# Side-chain chemistry of a minibinder against nucleoside diphosphate kinase

The site considered here on nucleoside diphosphate kinase poses a problem of mixed chemistry. Aromatic and aliphatic side chains lie close to charges of both signs, so a binder must cover nonpolar surface without leaving polar groups buried and unpaired.

Target sequence: MAHQERTFIAVKPDGVQRGLVGEIIKRFEQKGFRLVAMKFLQASEELLKQHYIDLKDRPFFPGLVKYMNSGPVVAMVWEGLNVVKTGRVMLGETNPADSKPGTIRGDFCIQVGRNIIHGSDSVKSAEKEISLWFKPEELVDYKPCAFDWIYE

Starting 72-residue minibinder: SREEERRELLELIQELLAEVREAAAEGRSISAIATDAYDYLVLLARVFPDDPELRAAKDEARRLLAEIRRQQ

This is the structural model for those sequences.
Amino acid sequence: MAHQERTFIAVKPDGVQRGLVGEIIKRFEQKGFRLVAMKFLQASEELLKQHYIDLKDRPFFPGLVKYMNSGPVVAMVWEGLNVVKTGRVMLGETNPADSKPGTIRGDFCIQVGRNIIHGSDSVKSAEKEISLWFKPEELVDYKPCAFDWIYE
Amino acid sequence: SREEERRELLELIQELLAEVREAAAEGRSISAIATDAYDYLVLLARVFPDDPELRAAKDEARRLLAEIRRQQ
Repeated sequence: MAHQERTFIAVKPDGVQRGLVGEIIKRFEQKGFRLVAMKFLQASEELLKQHYIDLKDRPFFPGLVKYMNSGPVVAMVWEGLNVVKTGRVMLGETNPADSKPGTIRGDFCIQVGRNIIHGSDSVKSAEKEISLWFKPEELVDYKPCAFDWIYE
Repeated sequence: SREEERRELLELIQELLAEVREAAAEGRSISAIATDAYDYLVLLARVFPDDPELRAAKDEARRLLAEIRRQQ
């Protein structure tokens, strides 16, 4: 059951515009995580207001919603052992100067904090975000052929 | 005006920075959605690339976020 942990990963509009979607997918696959769901969409303001609801009373909330609504995003669900914590490590630090080489932000964000990607901060947040962005039928159940090479 | 926009942006960054300072002082992590908010504000700040006040606010946020990460 620990191998069934899931995280929500979203490539933000700036990551899409930089053409980084394929590289991000490649890194999660190469780590051994299983793709469970993916969609390319213009996220509605209603969806984004729910995604960012804990910030609803902050002065920057309307602008953040409009920014995330400003272009298409790629929403994804990845599955695997410790995928929430490992996924955040793979994303790297918010500031590129603090991000280690080999992380997504460390490799693709130079000198200025372009984060390009959102990843869930906890299992509880991941469950909420997945259920918000995806219907249950959009989560694909399949058995990867490499399972026994990845896990003991 | 451009100066009003700069001042408004600085205020927004300072408000988020206050939340980051509080999290750091309490040993709490910062949420992924607060990170998204920081990224958005840094993106807006590119309109004012040489502004010393905005640069100072971003540098402080950077230091505090690194401190929070190190405590994790």

All structures, and all verdicts of stronger, weaker or unchanged binding, are computed rather than measured. The binder's second helix supplies most of the starting interface. Its first helix lies against target Arg58, Pro59 and Phe60, and its third reaches target Glu93 and Asn95. Each mutant is made from, and compared with, the best design so far, called the working design.

## 1. Aspartate 36 to leucine

Modeling suggests that, on changing aspartate 36 to leucine, the binder loses affinity. In helix 2, Asp36 forms a salt bridge with target Lys12 and hydrogen bonds with target Tyr52 and His118. Leucine can supply neither interaction, which may explain why the mutant cannot be placed reliably on the target.

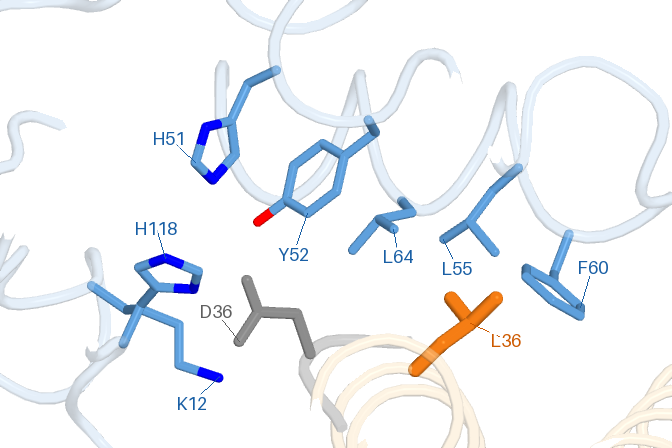
Aspartate 36 (gray) to leucine (orange), overlaid on the earlier pose, with target residues including Lys12, Tyr52 and His118 in blue. Throughout, dashed lines are the polar contacts of just the one model drawn; a bond that most other predictions lack is treated as absent in the text.

## 2. Isoleucine 33 to asparagine

For isoleucine 33 to asparagine, predicted binding improves relative to the working design. Both side chains rest against target Tyr52, Asp54 and Leu55 from helix 2, but asparagine adds hydrogen bonds to target Asp54 and to the side chain and backbone of target His51. The amide probably satisfies polar groups that isoleucine only covers. The mutation is carried forward.

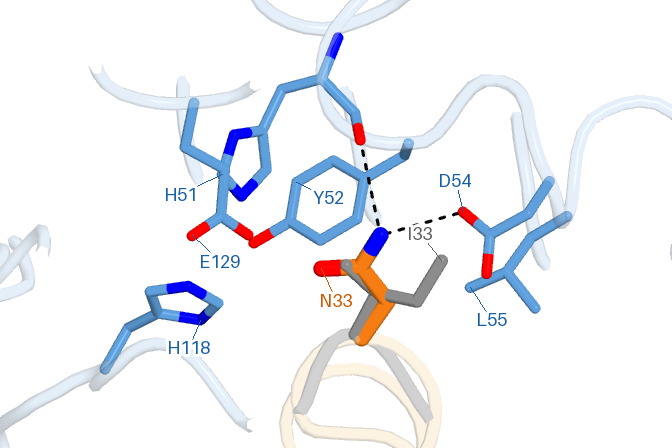
Isoleucine 33 to asparagine, with target His51, Tyr52, Asp54 and Leu55.

## 3. Arginine 69 to histidine

Changing arginine 69 to histidine is predicted to weaken binding. From helix 3, Arg69 forms a salt bridge with target Glu93. Histidine, shorter and mostly neutral, keeps the contact through a hydrogen bond, which seems a poor substitute for the charge pair. Arginine stays.

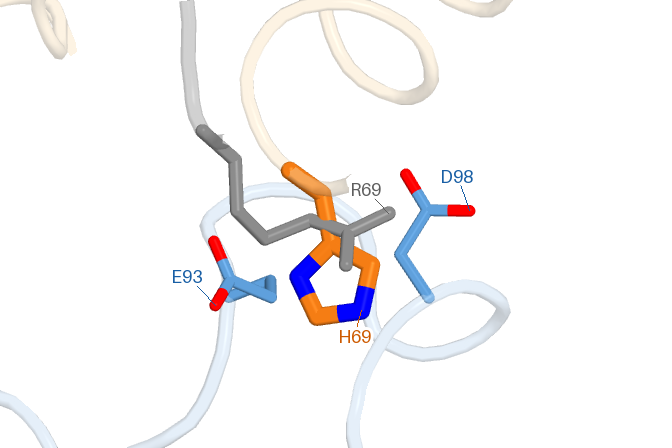
Arginine 69 to histidine, near target Glu93 and Asp98.

## 4. Alanine 32 to leucine

The alanine 32 to leucine mutant is expected to bind far more weakly than the working design. Ala32, in helix 2, sits against target Asp121 and hydrogen bonds to it through the backbone. Such a close approach probably leaves no room for leucine, and no convincing complex emerges.

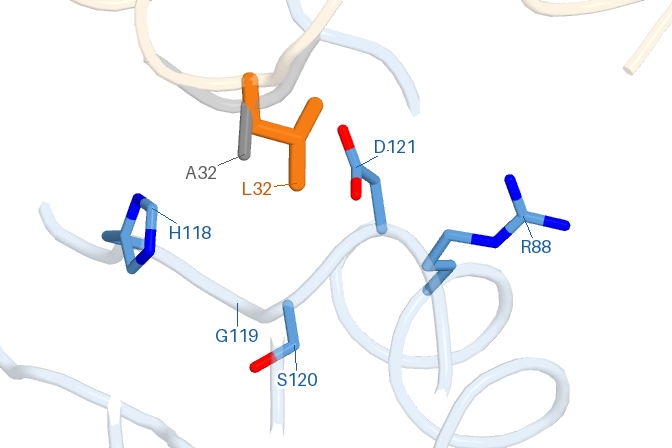
Alanine 32 to leucine, beside target Arg88, Gly119 and Asp121.

## 5. Alanine 37 to tryptophan

With alanine 37 to tryptophan, the binder's modelled hold on the target loosens greatly. The alanine methyl group on helix 2 meets target Phe60, whereas the mutant has no dependable placement. Although an aromatic neighbour might seem to suit tryptophan, the space is probably too narrow for its rings.

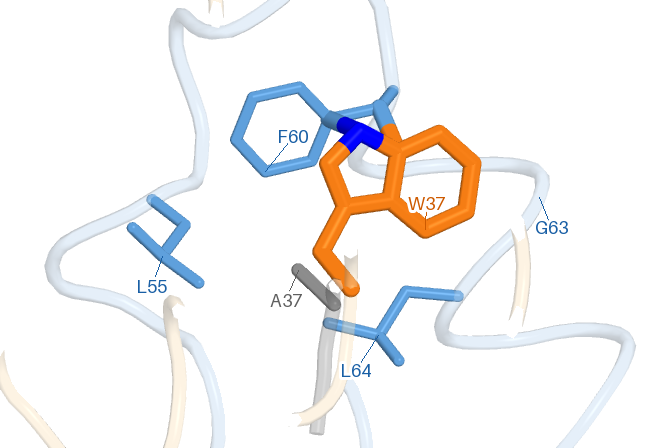
Alanine 37 to tryptophan, facing target Leu55, Phe60 and Leu64.

## 6. Alanine 37 to glycine

Modeling suggests that the binder gains affinity on changing alanine 37 to glycine. Glycine only grazes target Phe60 and Leu64. Elsewhere, binder Leu43 and Arg46 reach target Asp14, the latter through a salt bridge, while binder Glu15, Leu16 and Arg69 give up interactions with target Arg58, Phe60 and Glu93, respectively.

Glycine usually costs helix stability, but here it may relieve crowding, a reading that also fits tryptophan. Gly37 joins Asn33 in the working design.

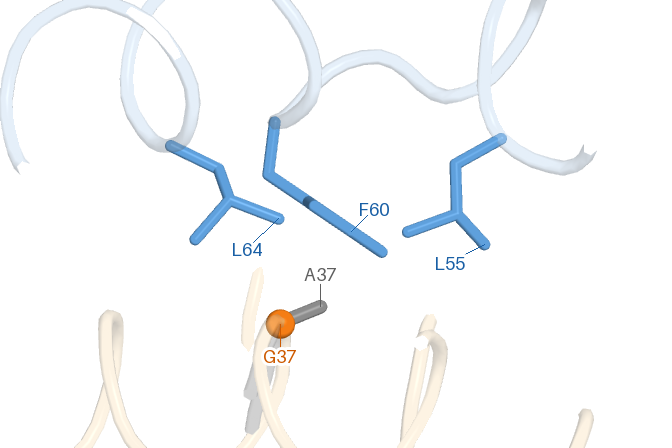
Alanine 37 to glycine, with target Leu55, Phe60 and Leu64.

## 7. Arginine 62 to aspartate

For arginine 62 to aspartate, computed binding improves. In the working design, Arg62 on helix 3 merely brushes target Gln111. Aspartate hydrogen bonds to target Asn95 and forms a salt bridge with target Arg114, while binder Asp39 switches its salt bridge from target Lys12 to that same arginine. A negative charge plausibly suits this neighbourhood better, and Asp62 is carried forward.

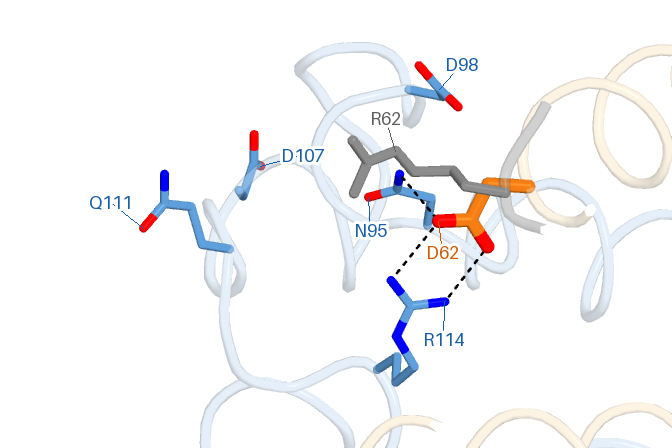
Arginine 62 to aspartate, among target Asn95, Gln111 and Arg114.

## 8. Aspartate 39 to asparagine

Changing aspartate 39 to asparagine leaves predicted binding about the same. In helix 2, Asp39 pairs with target Arg114 and makes a backbone hydrogen bond to target Asn115. Asparagine loses the salt bridge but hydrogen bonds to Asn115 and leans on target Val112, perhaps an even exchange. The working design keeps aspartate.

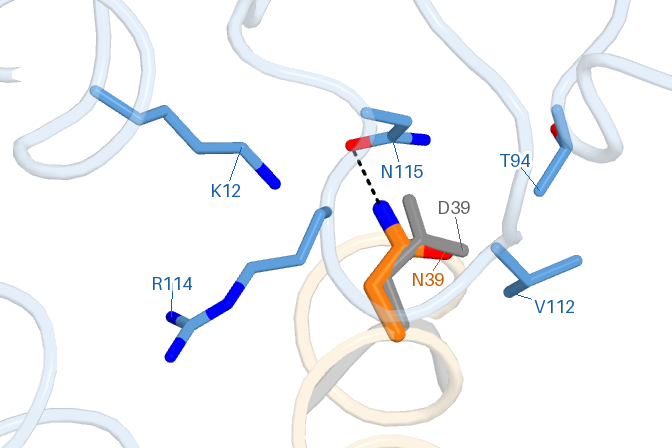
Aspartate 39 to asparagine, with target Val112, Arg114 and Asn115.

## 9. Leucine 12 to phenylalanine

The leucine 12 to phenylalanine mutant is expected to bind much more weakly than the working design. Binder Leu12, in helix 1, rests on target Pro59. With phenylalanine the binding arrangement becomes uncertain, possibly because a rigid ring fits poorly there or disturbs the packing of the binder's helices.

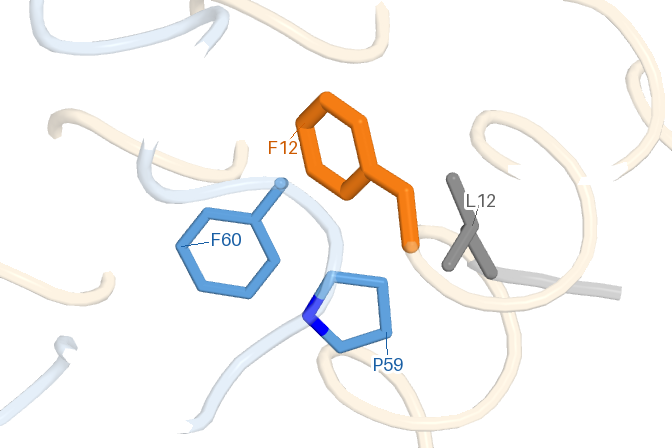
Leucine 12 to phenylalanine, beside target Pro59 and Phe60.

## 10. Alanine 66 to asparagine

With alanine 66 to asparagine, the binder's predicted hold is essentially unchanged. From helix 3, alanine skims target Glu93, and asparagine makes similarly faint contact with target Gly92 and Arg114. Binder Asp39 regains its salt bridge to target Lys12 without evident net benefit. Alanine is retained.

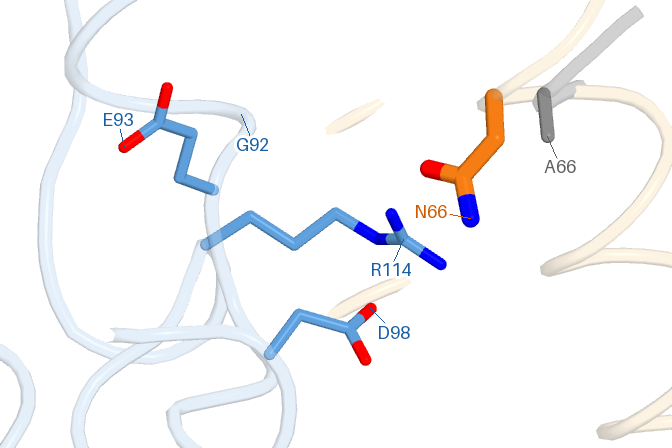
Alanine 66 to asparagine, near target Gly92, Glu93 and Arg114.

## 11. Aspartate 36 to methionine

Modeling suggests a large loss of affinity on changing aspartate 36 to methionine. No trustworthy complex is obtained. Methionine is flexible, but like leucine it lacks the carboxylate that engages target Lys12, Tyr52 and His118, and would probably leave these groups without a partner.

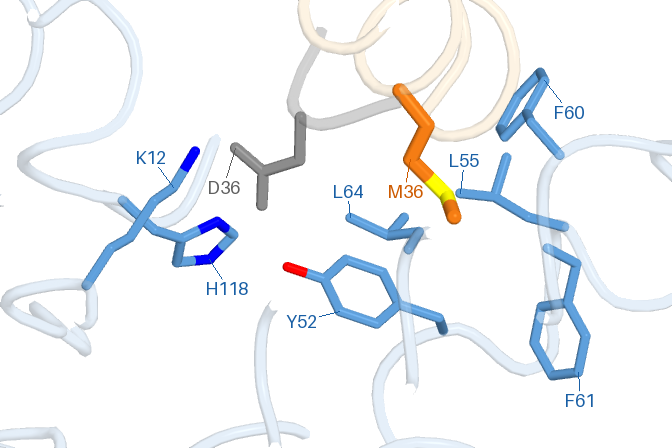
Aspartate 36 to methionine, overlaid on the earlier pose, with target Lys12, Tyr52 and His118.

## 12. Asparagine 33 to valine

For asparagine 33 to valine, predicted binding deteriorates. Valine still touches target Tyr52 and Leu55 but cannot hydrogen bond to target His51 or Asp54. Together with the isoleucine comparison, this suggests that nonpolar contact meets only part of this position's needs.

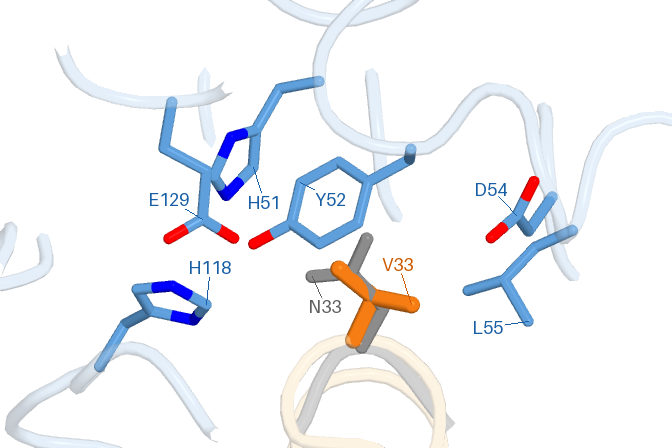
Asparagine 33 to valine, among target His51, Tyr52, Asp54 and Leu55.

## 13. Asparagine 33 to proline

Changing asparagine 33 to proline sharply weakens computed binding. Like valine, proline keeps contact with target Tyr52 and Leu55 and forfeits the hydrogen bonds. Binder Asp39 also swaps target Arg114 for Lys12. The larger penalty may reflect backbone constraints near the start of helix 2, although the contacts do not establish this.

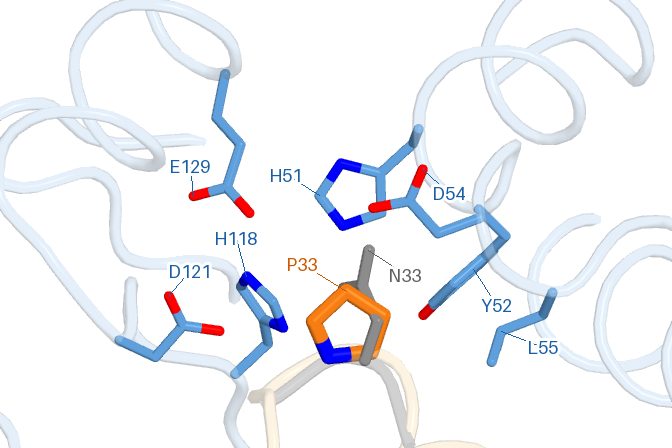
Asparagine 33 to proline, with target His51, Tyr52, Asp54 and Leu55.

## 14. Valine 42 to glutamate

The valine 42 to glutamate mutant is expected to bind more weakly than the working design. Val42, in helix 2, lies against target Arg114. Glutamate hardly contacts that arginine and forms no salt bridge with it, so the mutation appears to exchange useful packing for an unpaired charge.

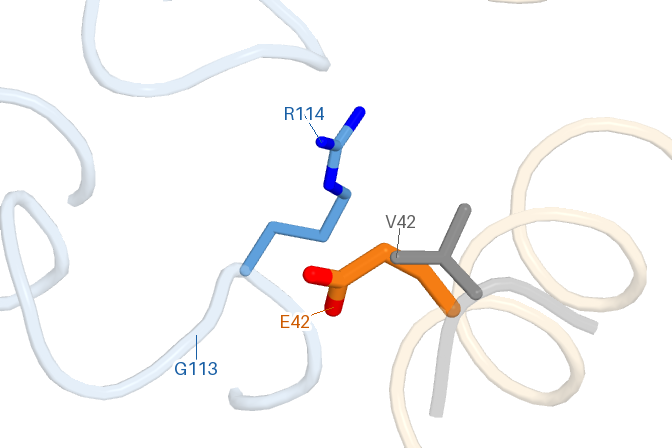
Valine 42 to glutamate, beside target Gly113 and Arg114.

## 15. Alanine 66 to arginine

With alanine 66 to arginine, the modelled hold on the target loosens. Whereas alanine scarcely reaches the target, arginine forms a salt bridge with target Asp98. However, among other shifts, binder Asp39 separates from target Arg114 and binder Tyr38 from target Thr94. These losses may outweigh the new pair.

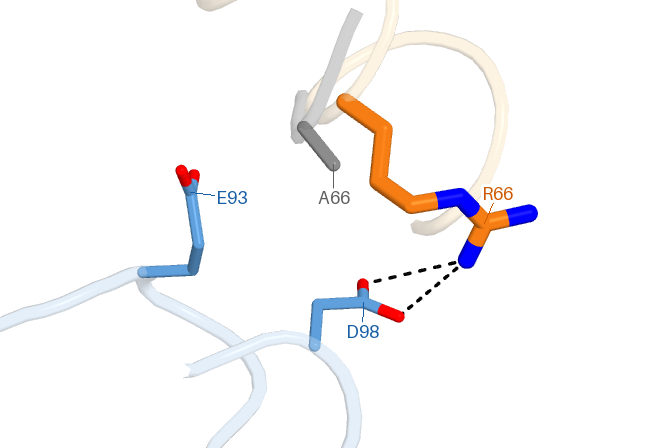
Alanine 66 to arginine, near target Glu93 and Asp98.

## 16. Leucine 12 to proline

Modeling suggests that the binder loses much of its affinity on changing leucine 12 to proline. The contact with target Pro59 disappears, and nothing persistent replaces it. Proline lacks a backbone amide hydrogen and may also distort helix 1. As with phenylalanine, nonpolar character alone seems insufficient.

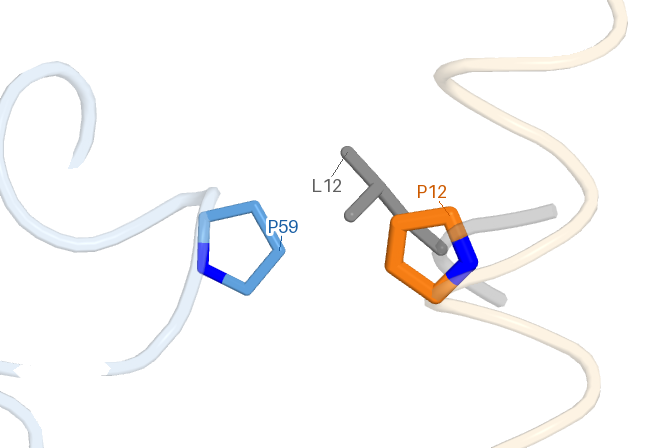
Leucine 12 to proline, with target Pro59.

## 17. Leucine 41 to valine

For leucine 41 to valine, computed binding declines. Both residues contact target Phe60 from helix 2, so the local contacts do not explain the difference. The shorter, beta-branched valine may subtly reseat the helix, since binder Asn33, Tyr38 and Arg46 each lose some packing against the target.

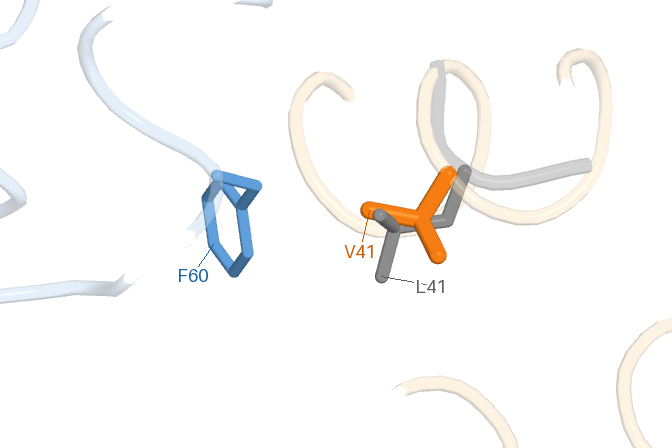
Leucine 41 to valine, beside target Phe60.

## 18. Leucine 16 to lysine

Changing leucine 16 to lysine is predicted to weaken binding severely. Leu16, in helix 1, now has only glancing contact with target Arg58, yet the mutant finds no well-defined position on the target. Lysine might be repelled by that arginine or might destabilize the binder's own hydrophobic packing.

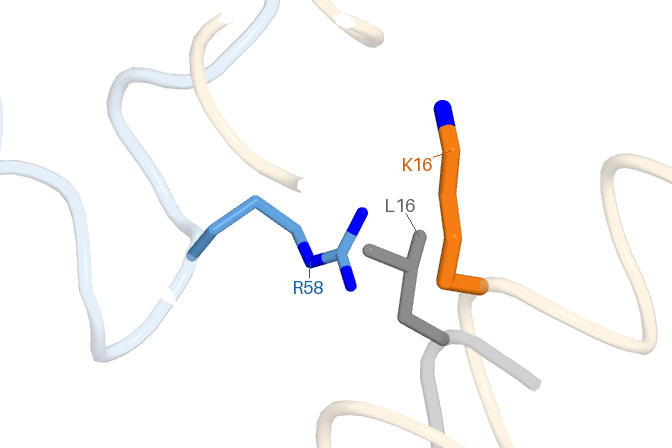
Leucine 16 to lysine, near target Arg58.

## 19. Aspartate 36 to asparagine

The aspartate 36 to asparagine mutant is expected to bind far more weakly than the working design. Asparagine is similar in size and could in principle hydrogen bond to target Tyr52 and His118, but it cannot form the salt bridge with target Lys12. As with leucine and methionine, no reliable complex results, pointing to a need for the negative charge.

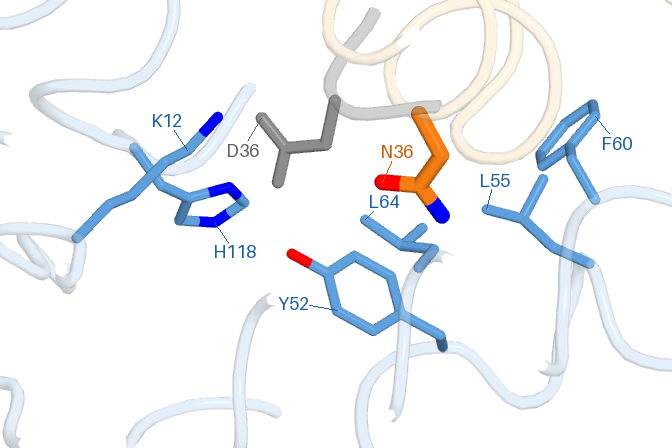
Aspartate 36 to asparagine, overlaid on the earlier pose, with target Lys12, Tyr52 and His118.

## What the target asks of a binder

The best design combines isoleucine 33 to asparagine, alanine 37 to glycine and arginine 62 to aspartate. It is predicted to bind far better than the starting design, and its interface is modelled with confidence.

Final sequence: SREEERRELLELIQELLAEVREAAAEGRSISANATDGYDYLVLLARVFPDDPELRAAKDEADRLLAEIRRQQ

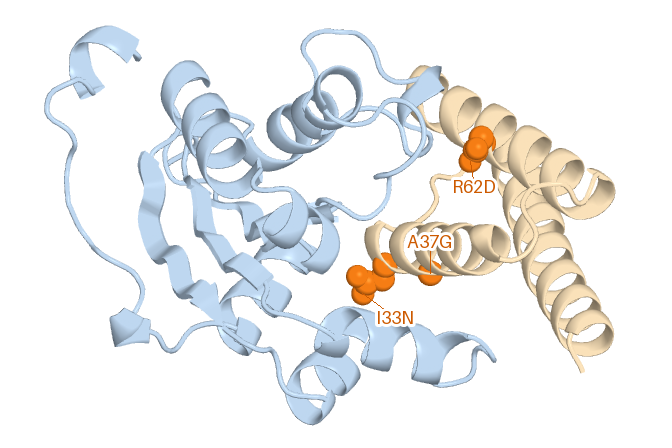
The whole final complex, with the target pale blue, the binder pale orange and the mutated positions 33, 37 and 62 as orange spheres.

The predictions favor an interface carried by helix 2, with closely matched polar groups. Binder Asp36 faces target Lys12, Tyr52 and His118, and none of the neutral replacements tried can stand in for it. Binder position 33 prefers an amide that reaches target His51 and Asp54, whereas position 39 accepts either acid or amide. On helix 3, complementary charges are favored: aspartate at 62 for target Arg114, and arginine at 69 for target Glu93.

Around these groups, the predictions favor small binder residues where the approach appears close, with alanine at 32 and glycine at 37. They also favor leucine at 12, 16 and 41, on the side facing target Arg58, Pro59 and Phe60, and valine at 42 against target Arg114. They disfavor bulk at 32 and 37, phenylalanine at 12, proline at 12 and 33, and the charges tried at 16, 42 and 66, even where a new salt bridge forms.